Scientist: The site on this YdhG-like domain-containing protein from Methanobacterium mixes aromatic rings with charged side chains. How does a nanobody cover the rings while satisfying polar groups that lose their water?

The target sequence is: MKKTTRTQGKSGQHLKKREGESAVMAKIAEMPGHYRAMGERLHDLIKANTPVLSPRTWYGMPAYAKDGKVICFFRGDKNERYMTMGFSENANLDEGNMWPSSFALKELTAVEEKKIAELVKKAVS

The starting nanobody is: QVQLQESGGGLVQPGGSLRLSCAASGTISFLRELGWYRQAPGKERELVASIFMGRYTAYAESVEGRFTISRDNVKNTLYLQMNSLKPEDTAMYYCRDLDTKSWGQGTQVTVSS

A model of the two together, with the target as the first chain:
Amino acid sequence: MKKTTRTQGKSGQHLKKREGESAVMAKIAEMPGHYRAMGERLHDLIKANTPVLSPRTWYGMPAYAKDGKVICFFRGDKNERYMTMGFSENANLDEGNMWPSSFALKELTAVEEKKIAELVKKAVS
Amino acid sequence: QVQLQESGGGLVQPGGSLRLSCAASGTISFLRELGWYRQAPGKERELVASIFMGRYTAYAESVEGRFTISRDNVKNTLYLQMNSLKPEDTAMYYCRDLDTKSWGQGTQVTVSS
């Protein structure tokens, strides 16, 4: 006869998603104030536009992965003049003879947000 | 298809240094993630160091501060500078393209007095 006591626990998969997001938010919180605000907005933008991506840290950066492969990432280091927003080799952005791999990002206006939203959706398509 | 060819292994005394090289046969995208793995006898291959975009690096805790990974995009070559070598660093060392999952054939590093 099997006795089972369930702890109020989390499935391994569900726990990994929350730990990944928590780790990303911790990295964003370490950024200087202006970059932190942009990082929080980027996180929300990516979640809203590409829900298939799972947040994780990658090389100490916020990153977003599909099937274990990082698709995009961003970085906001206190010693840098701008944030970097970039895409890995796994991003489906190939088009013709030229396509974006990374951006220097100084501000997030509606223009940049729209462009990034379209790019991340294409990157996972 | 990128082919990877390691060199620079050998026998060295504890505290010594070696530099491993991994020559790639074709053009490797700047965005490619590359790394060094090692396998000691009877153990699984483990990631030692990796590099992305020639600048973002990660190291196994056991080698951090002693090993340095770098990439020369002009020569299509990946390096592993290994300082302060210890007997436990003895292993076959492999170069890997982490995006294509391609392996080199390996180069033996033996640290022994």

Colleague: Mainly through CDR1 and CDR2. The structures and binding effects here, however believable, are computed rather than measured. Numbering is sequential along each chain, and each step builds on the best design so far, the reference.

Scientist: Take the nanobody swaps L31D+A58Y. In CDR1, L31 rests against target E89 and S101; in CDR2, A58 meets target Y59.

Colleague: Predicted affinity falls sharply, and no reliable pose emerges. Aspartate may repel E89, or tyrosine may crowd a spot that fits alanine.

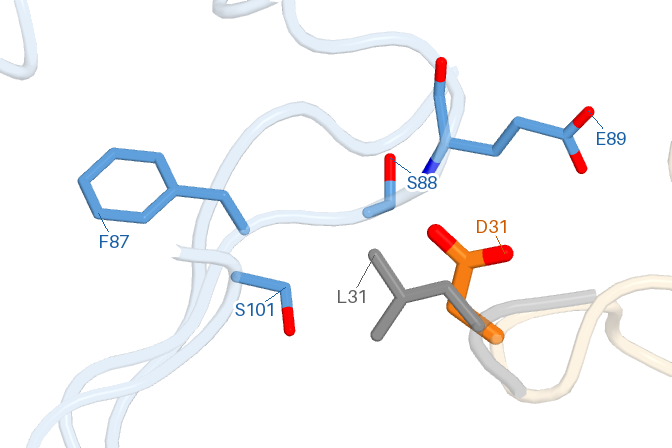
L31D near target F87, S88, E89 and S101, with the old side chain gray, the new one orange and target residues blue. In every panel, a dashed line is a polar contact in that particular model; the description keeps to bonds found in a majority of the models.

Scientist: What about Y56H alone? This CDR2 tyrosine lies against target Y59, M61 and R75.

Colleague: It scores far below the reference in the predictions, with no trustworthy pose. Histidine's smaller, more polar ring probably covers that patch less well.

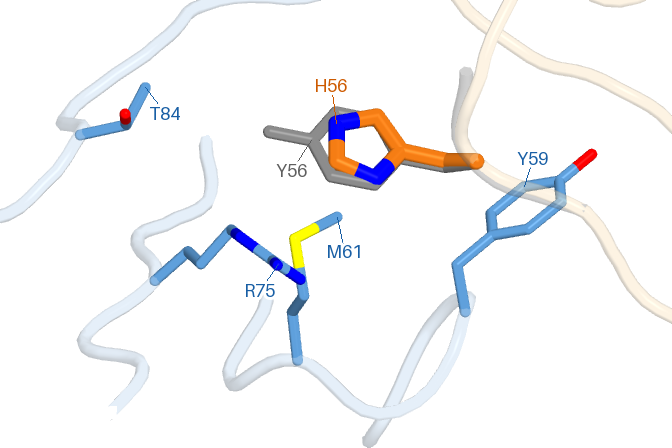
Y56H overlaid on the reference pose, with target Y59, M61, R75 and T84.

Scientist: And L31I+R32K+I51M+R55E? Beside L31, R32 forms a salt bridge with target E89. In CDR2, I51 grazes target Y59, while R55 pairs with target E80 but sits near positive R75.

Colleague: Predicted affinity is lower, and the placement is uncertain. Glutamate at 55 could suit R75 yet repel E80, though any of these swaps may contribute.

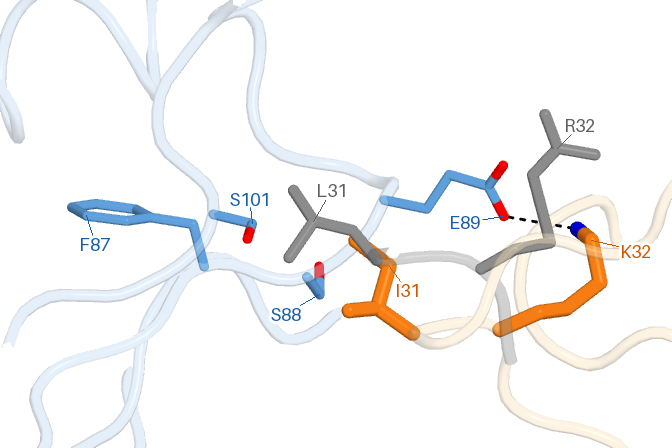
L31I and R32K, with target F87, S88, E89 and S101.

Scientist: Next is E33D+I51L+R55P+Y56I. E33, in CDR1, lies against target Y59 and hydrogen-bonds to it; the others touch target Y59, M61, R75 and E80.

Colleague: Predicted affinity falls a long way, leaving no dependable pose. Aspartate shortens the reach to Y59, proline cannot pair with E80, and isoleucine lacks a ring. Each could hurt.

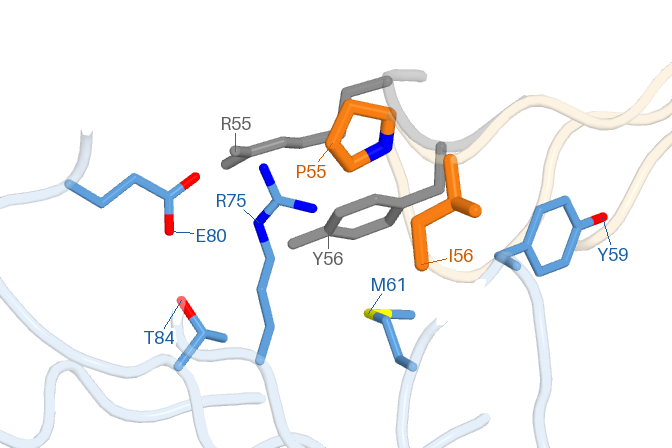
Y56I and R55P laid onto the reference pose, near target Y59, M61, R75, E80 and T84.

Scientist: How does L31W+S50T+R55N+D99N fare? L31 and CDR3's D99 touch target E89, CDR2's S50 hydrogen-bonds to target Y59, and R55 pairs with target E80.

Colleague: Its predicted affinity is much lower, and its pose is unresolved. Tryptophan's bulk or the loss of R55's charge might outweigh any benefit from removing an acid beside E89.

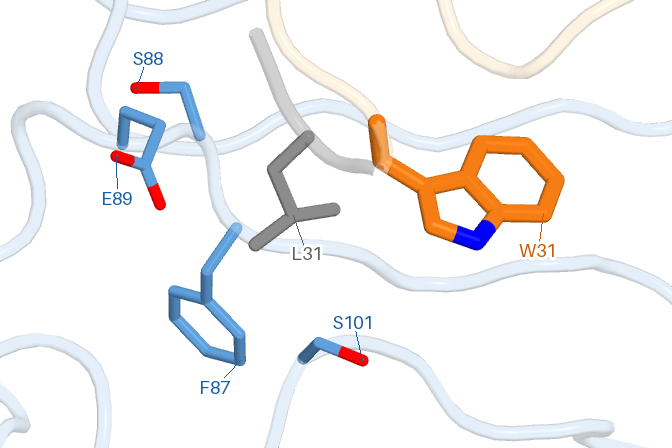
L31W superimposed on the reference pose, with target F87, S88, E89 and S101.

Scientist: Consider S29I+L31F+R32G+Y56Q. CDR1's S29 hydrogen-bonds to target E89, which L31 and R32 also contact. Y56 covers the patch around target M61.

Colleague: The prediction scores well below the reference, without a convincing pose. Two polar partners for E89 disappear along with the ring at 56, so the cost may be shared.

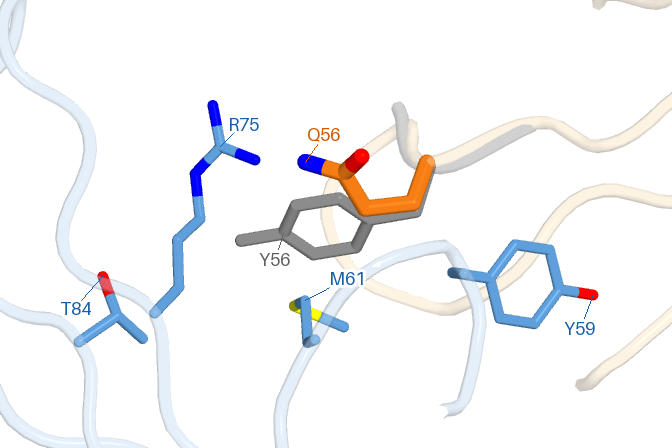
Y56Q placed on the reference pose, beside target Y59, M61, R75 and T84.

Scientist: What of R32T+M53R+A58G+Y59E? R32 pairs with target E89, CDR2's M53 brushes target F73, and A58 meets target Y59. The nanobody's own Y59, in CDR2, has no lasting contact.

Colleague: Predicted affinity rises, making this the reference. The pose shifts, and R53 forms a salt bridge with E89 and hydrogen-bonds to the backbone of target F87 and S101. T32 has no steady contact, G58 skims target M1 and Y59, and E59 makes a backbone-to-backbone hydrogen bond with M1. S50 gains packing on target Y59, while L31 loosens from S101. Arginine may be better placed at 53, where it satisfies both an acid and backbone groups, but the swaps' contributions cannot be separated.

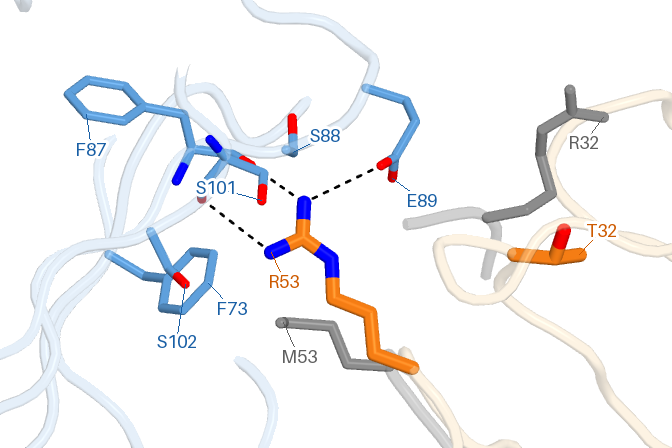
M53R and R32T, with target F73, F87, S88, E89, S101 and S102.

Scientist: From there, L31Y+R53N+Y56Q+G58L? L31 now grazes target E89 and S101, R53 has those polar bonds, Y56 keeps its patch, and G58 skims target M1 and Y59.

Colleague: Predicted affinity is far lower, and no pose is credible. Asparagine lacks arginine's reach and charge, and losing the ring at 56 probably adds to the cost.

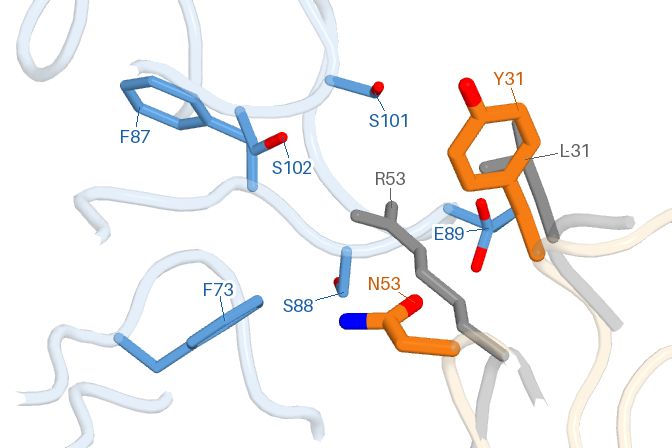
L31Y and R53N overlaid on the reference pose, near target F73, F87, E89 and S101.

Scientist: And L31H+I51L+T57V+G58L? All touch lightly: L31 at target E89 and S101, I51 at target Y59, and CDR2's T57 and G58 at target M1 and Y59.

Colleague: Predicted affinity drops steeply, with no clear placement. Such faint contacts don't explain that; leucine replacing glycine might crowd the interface or distort the loop.

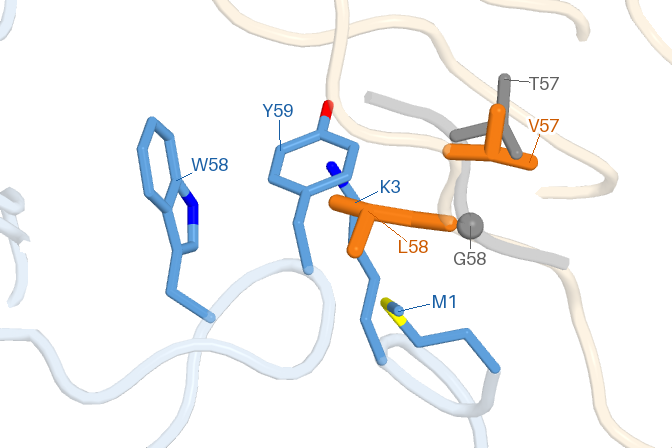
G58L and T57V laid onto the reference pose, with target M1, K3, W58 and Y59.

Scientist: Then I51M+R53S+Y56G+G58L? I51 and G58 brush target Y59, R53 bonds to target F87, E89 and S101, and Y56 meets target Y59, M61 and R75.

Colleague: This scores far below the reference in the predictions and has no reliable pose. Serine and glycine strip away two large contacting side chains, plausibly weakening both polar bonding and packing.

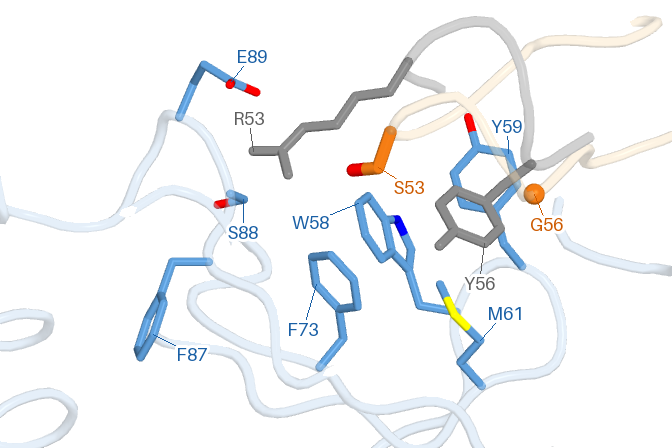
R53S and Y56G on the reference pose, with target W58, Y59, M61, F73, F87 and E89.

Scientist: What happens with F30I+F52Y? F30, in CDR1, has no persistent target contact. F52, in CDR2, nestles against target W58, Y59 and F73.

Colleague: Predicted affinity is higher, and both swaps enter the reference. Y52 keeps those aromatic contacts and also touches and hydrogen-bonds to target E89. R55 gains a hydrogen bond to target T84, Y56 reaches F73, and I30 has no steady contact. The added hydroxyl seems to suit a spot where rings border an acid, though I30 could help indirectly.

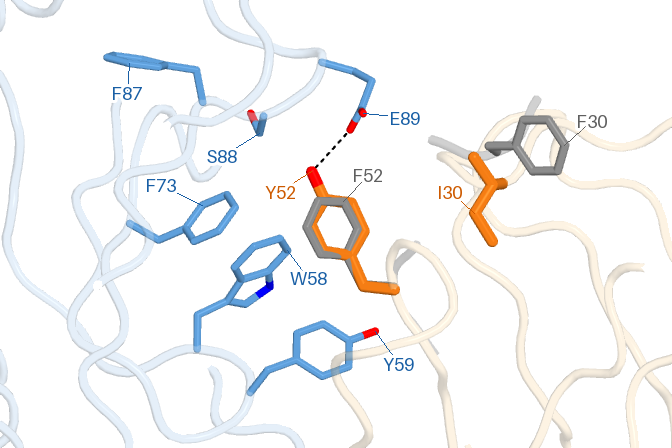
F52Y and F30I, with target W58, Y59, F73, F87, S88 and E89.

Scientist: How about E33T+S50T+Y52M+R53K? E33 and S50 hydrogen-bond to target Y59, Y52 meets the target's rings and E89, and R53 bonds to E89 and nearby backbone.

Colleague: Predicted affinity falls heavily, and the pose becomes uncertain. Methionine has neither ring nor hydroxyl, and lysine keeps the charge without arginine's broad hydrogen-bonding head. The changes around Y59 may matter too.

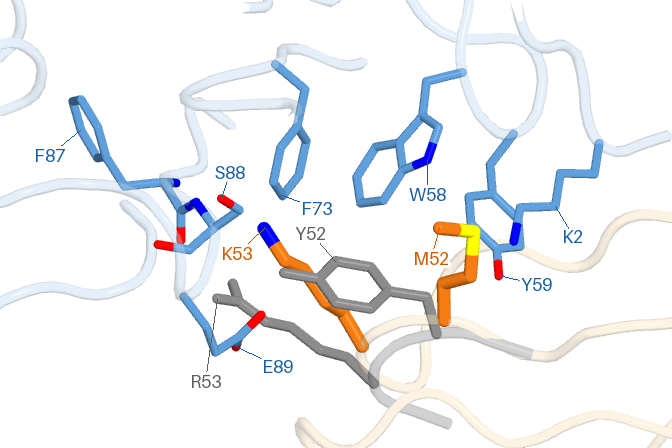
Y52M and R53K superimposed on the reference pose, near target W58, Y59, F73, F87 and E89.

Scientist: And I51F by itself? That isoleucine only grazes target Y59.

Colleague: Predicted affinity is much lower, with no dependable pose. The contact doesn't account for it. This position usually faces into the nanobody, so replacing isoleucine may disturb the support under CDR2.

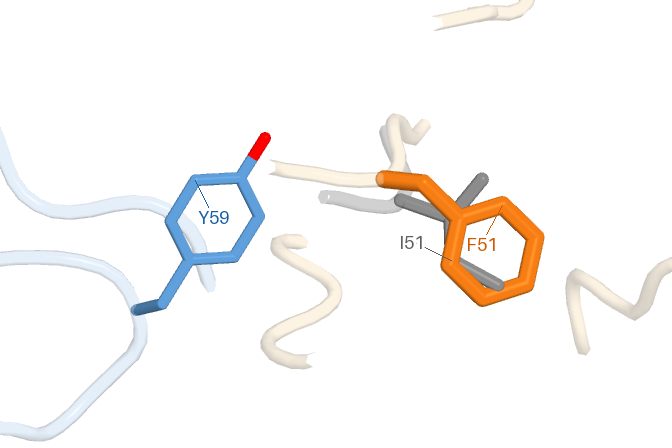
I51F overlaid on the reference pose, beside target Y59.

Scientist: Take S50Y+Y52W+R53Y+T57R. S50 hydrogen-bonds to target Y59 and T57 brushes it, Y52 sits among the target's rings, and Y52 and R53 both bond to target E89.

Colleague: The prediction scores well below the reference, and the placement is unresolved. The bulkier side chains may overfill the site, while position 53 also loses its charge.

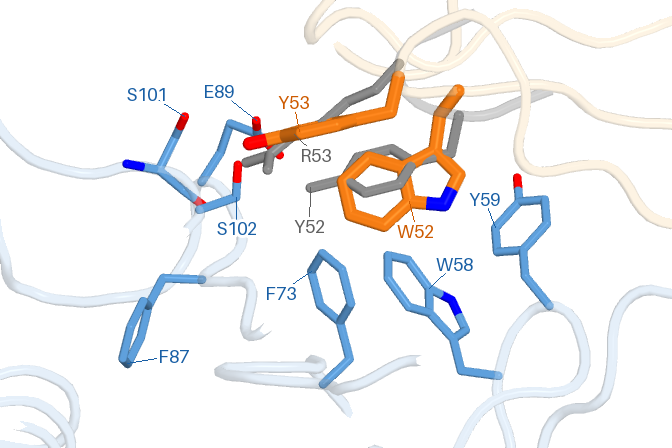
Y52W and R53Y placed on the reference pose, with target W58, Y59, F73, F87, E89 and S101.

Scientist: What about E59Q? The nanobody's E59 now only skims target M1.

Colleague: Predicted affinity is essentially unchanged, so the reference keeps E59. Glutamine makes no steady contact, suggesting that the charge here matters little.

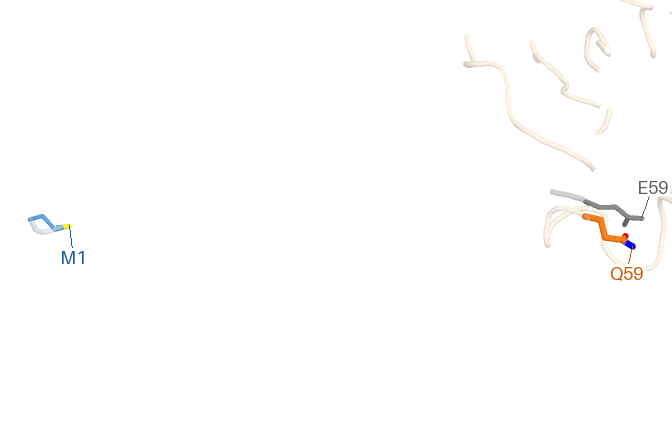
E59Q, with target M1.

Scientist: And R53F alone? R53 pairs with target E89 and hydrogen-bonds to the backbone of target F87 and S101.

Colleague: Predicted affinity falls sharply, without a trustworthy pose. Phenylalanine's side chain can make none of those bonds. This isolates position 53 and suggests that the reference depends on arginine's polar contacts.

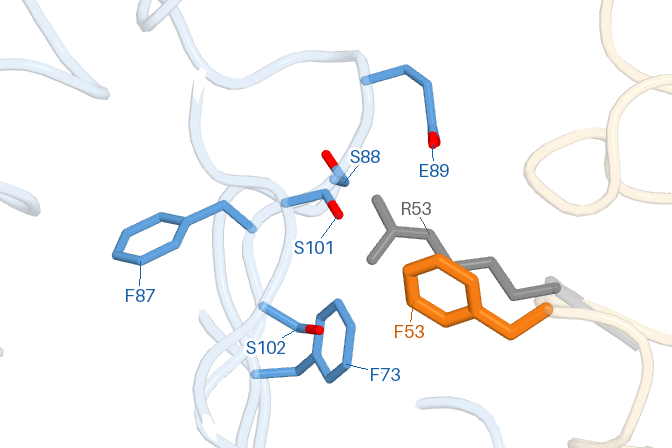
R53F laid onto the reference pose, near target F73, F87, S88, E89, S101 and S102.

Scientist: How does L31V do? L31 has just a faint contact with target E89.

Colleague: Predicted affinity rises, and the swap is kept. V31 has no steady target contact, but neighboring T32 now rests against E89. A compact nonpolar side chain may let CDR1 settle differently, though the contacts don't fully explain the gain.

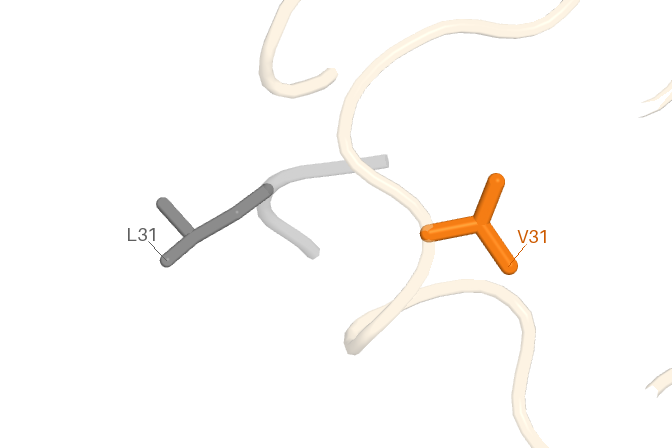
L31V with the old binder laid onto the new pose, and no target residue close enough to be drawn.

Scientist: Which design comes out best overall?

Colleague: The one carrying F30I+L31V+R32T+F52Y+M53R+A58G+Y59E. Its predicted affinity is far higher than the starting nanobody's, with moderate confidence in the modelled interface.

Its sequence is: QVQLQESGGGLVQPGGSLRLSCAASGTISIVTELGWYRQAPGKERELVASIYRGRYTGEAESVEGRFTISRDNVKNTLYLQMNSLKPEDTAMYYCRDLDTKSWGQGTQVTVSS

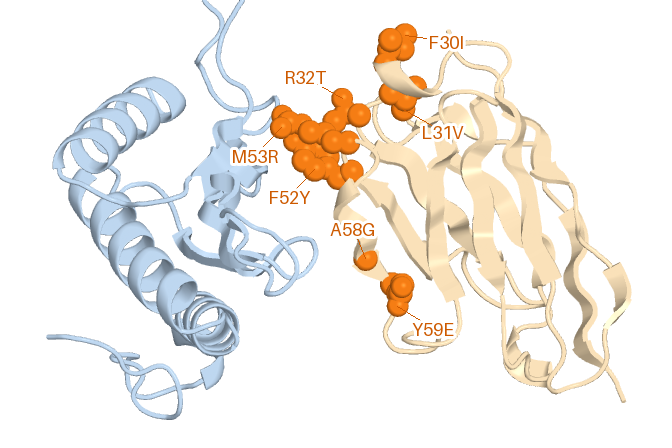
The whole final complex, with the target pale blue, the nanobody pale orange and side chains that differ from the start as orange spheres.

Scientist: So what does this target want from a binder?

Colleague: The predictions favor a CDR2 that combines rings with well-placed hydrogen-bond donors. Tyrosine at nanobody position 52 meets target W58, Y59 and F73 while bonding to E89. Tyrosine at 56 covers target Y59, M61, F73 and R75. Arginine at 53 joins target E89 to the backbone of F87 and S101. Around these, nanobody E33 and S50 hydrogen-bond to target Y59, R55 reaches target E80 and T84, and T32 rests on E89, although none of those is tested alone. Valine is preferred to leucine at 31, and position 59 accepts glutamate or glutamine.

The clearest things to avoid are histidine at 56 and phenylalanine at 51 or 53. Bulky residues at 31 or 58 also look unfavorable, but that evidence comes only from combined swaps.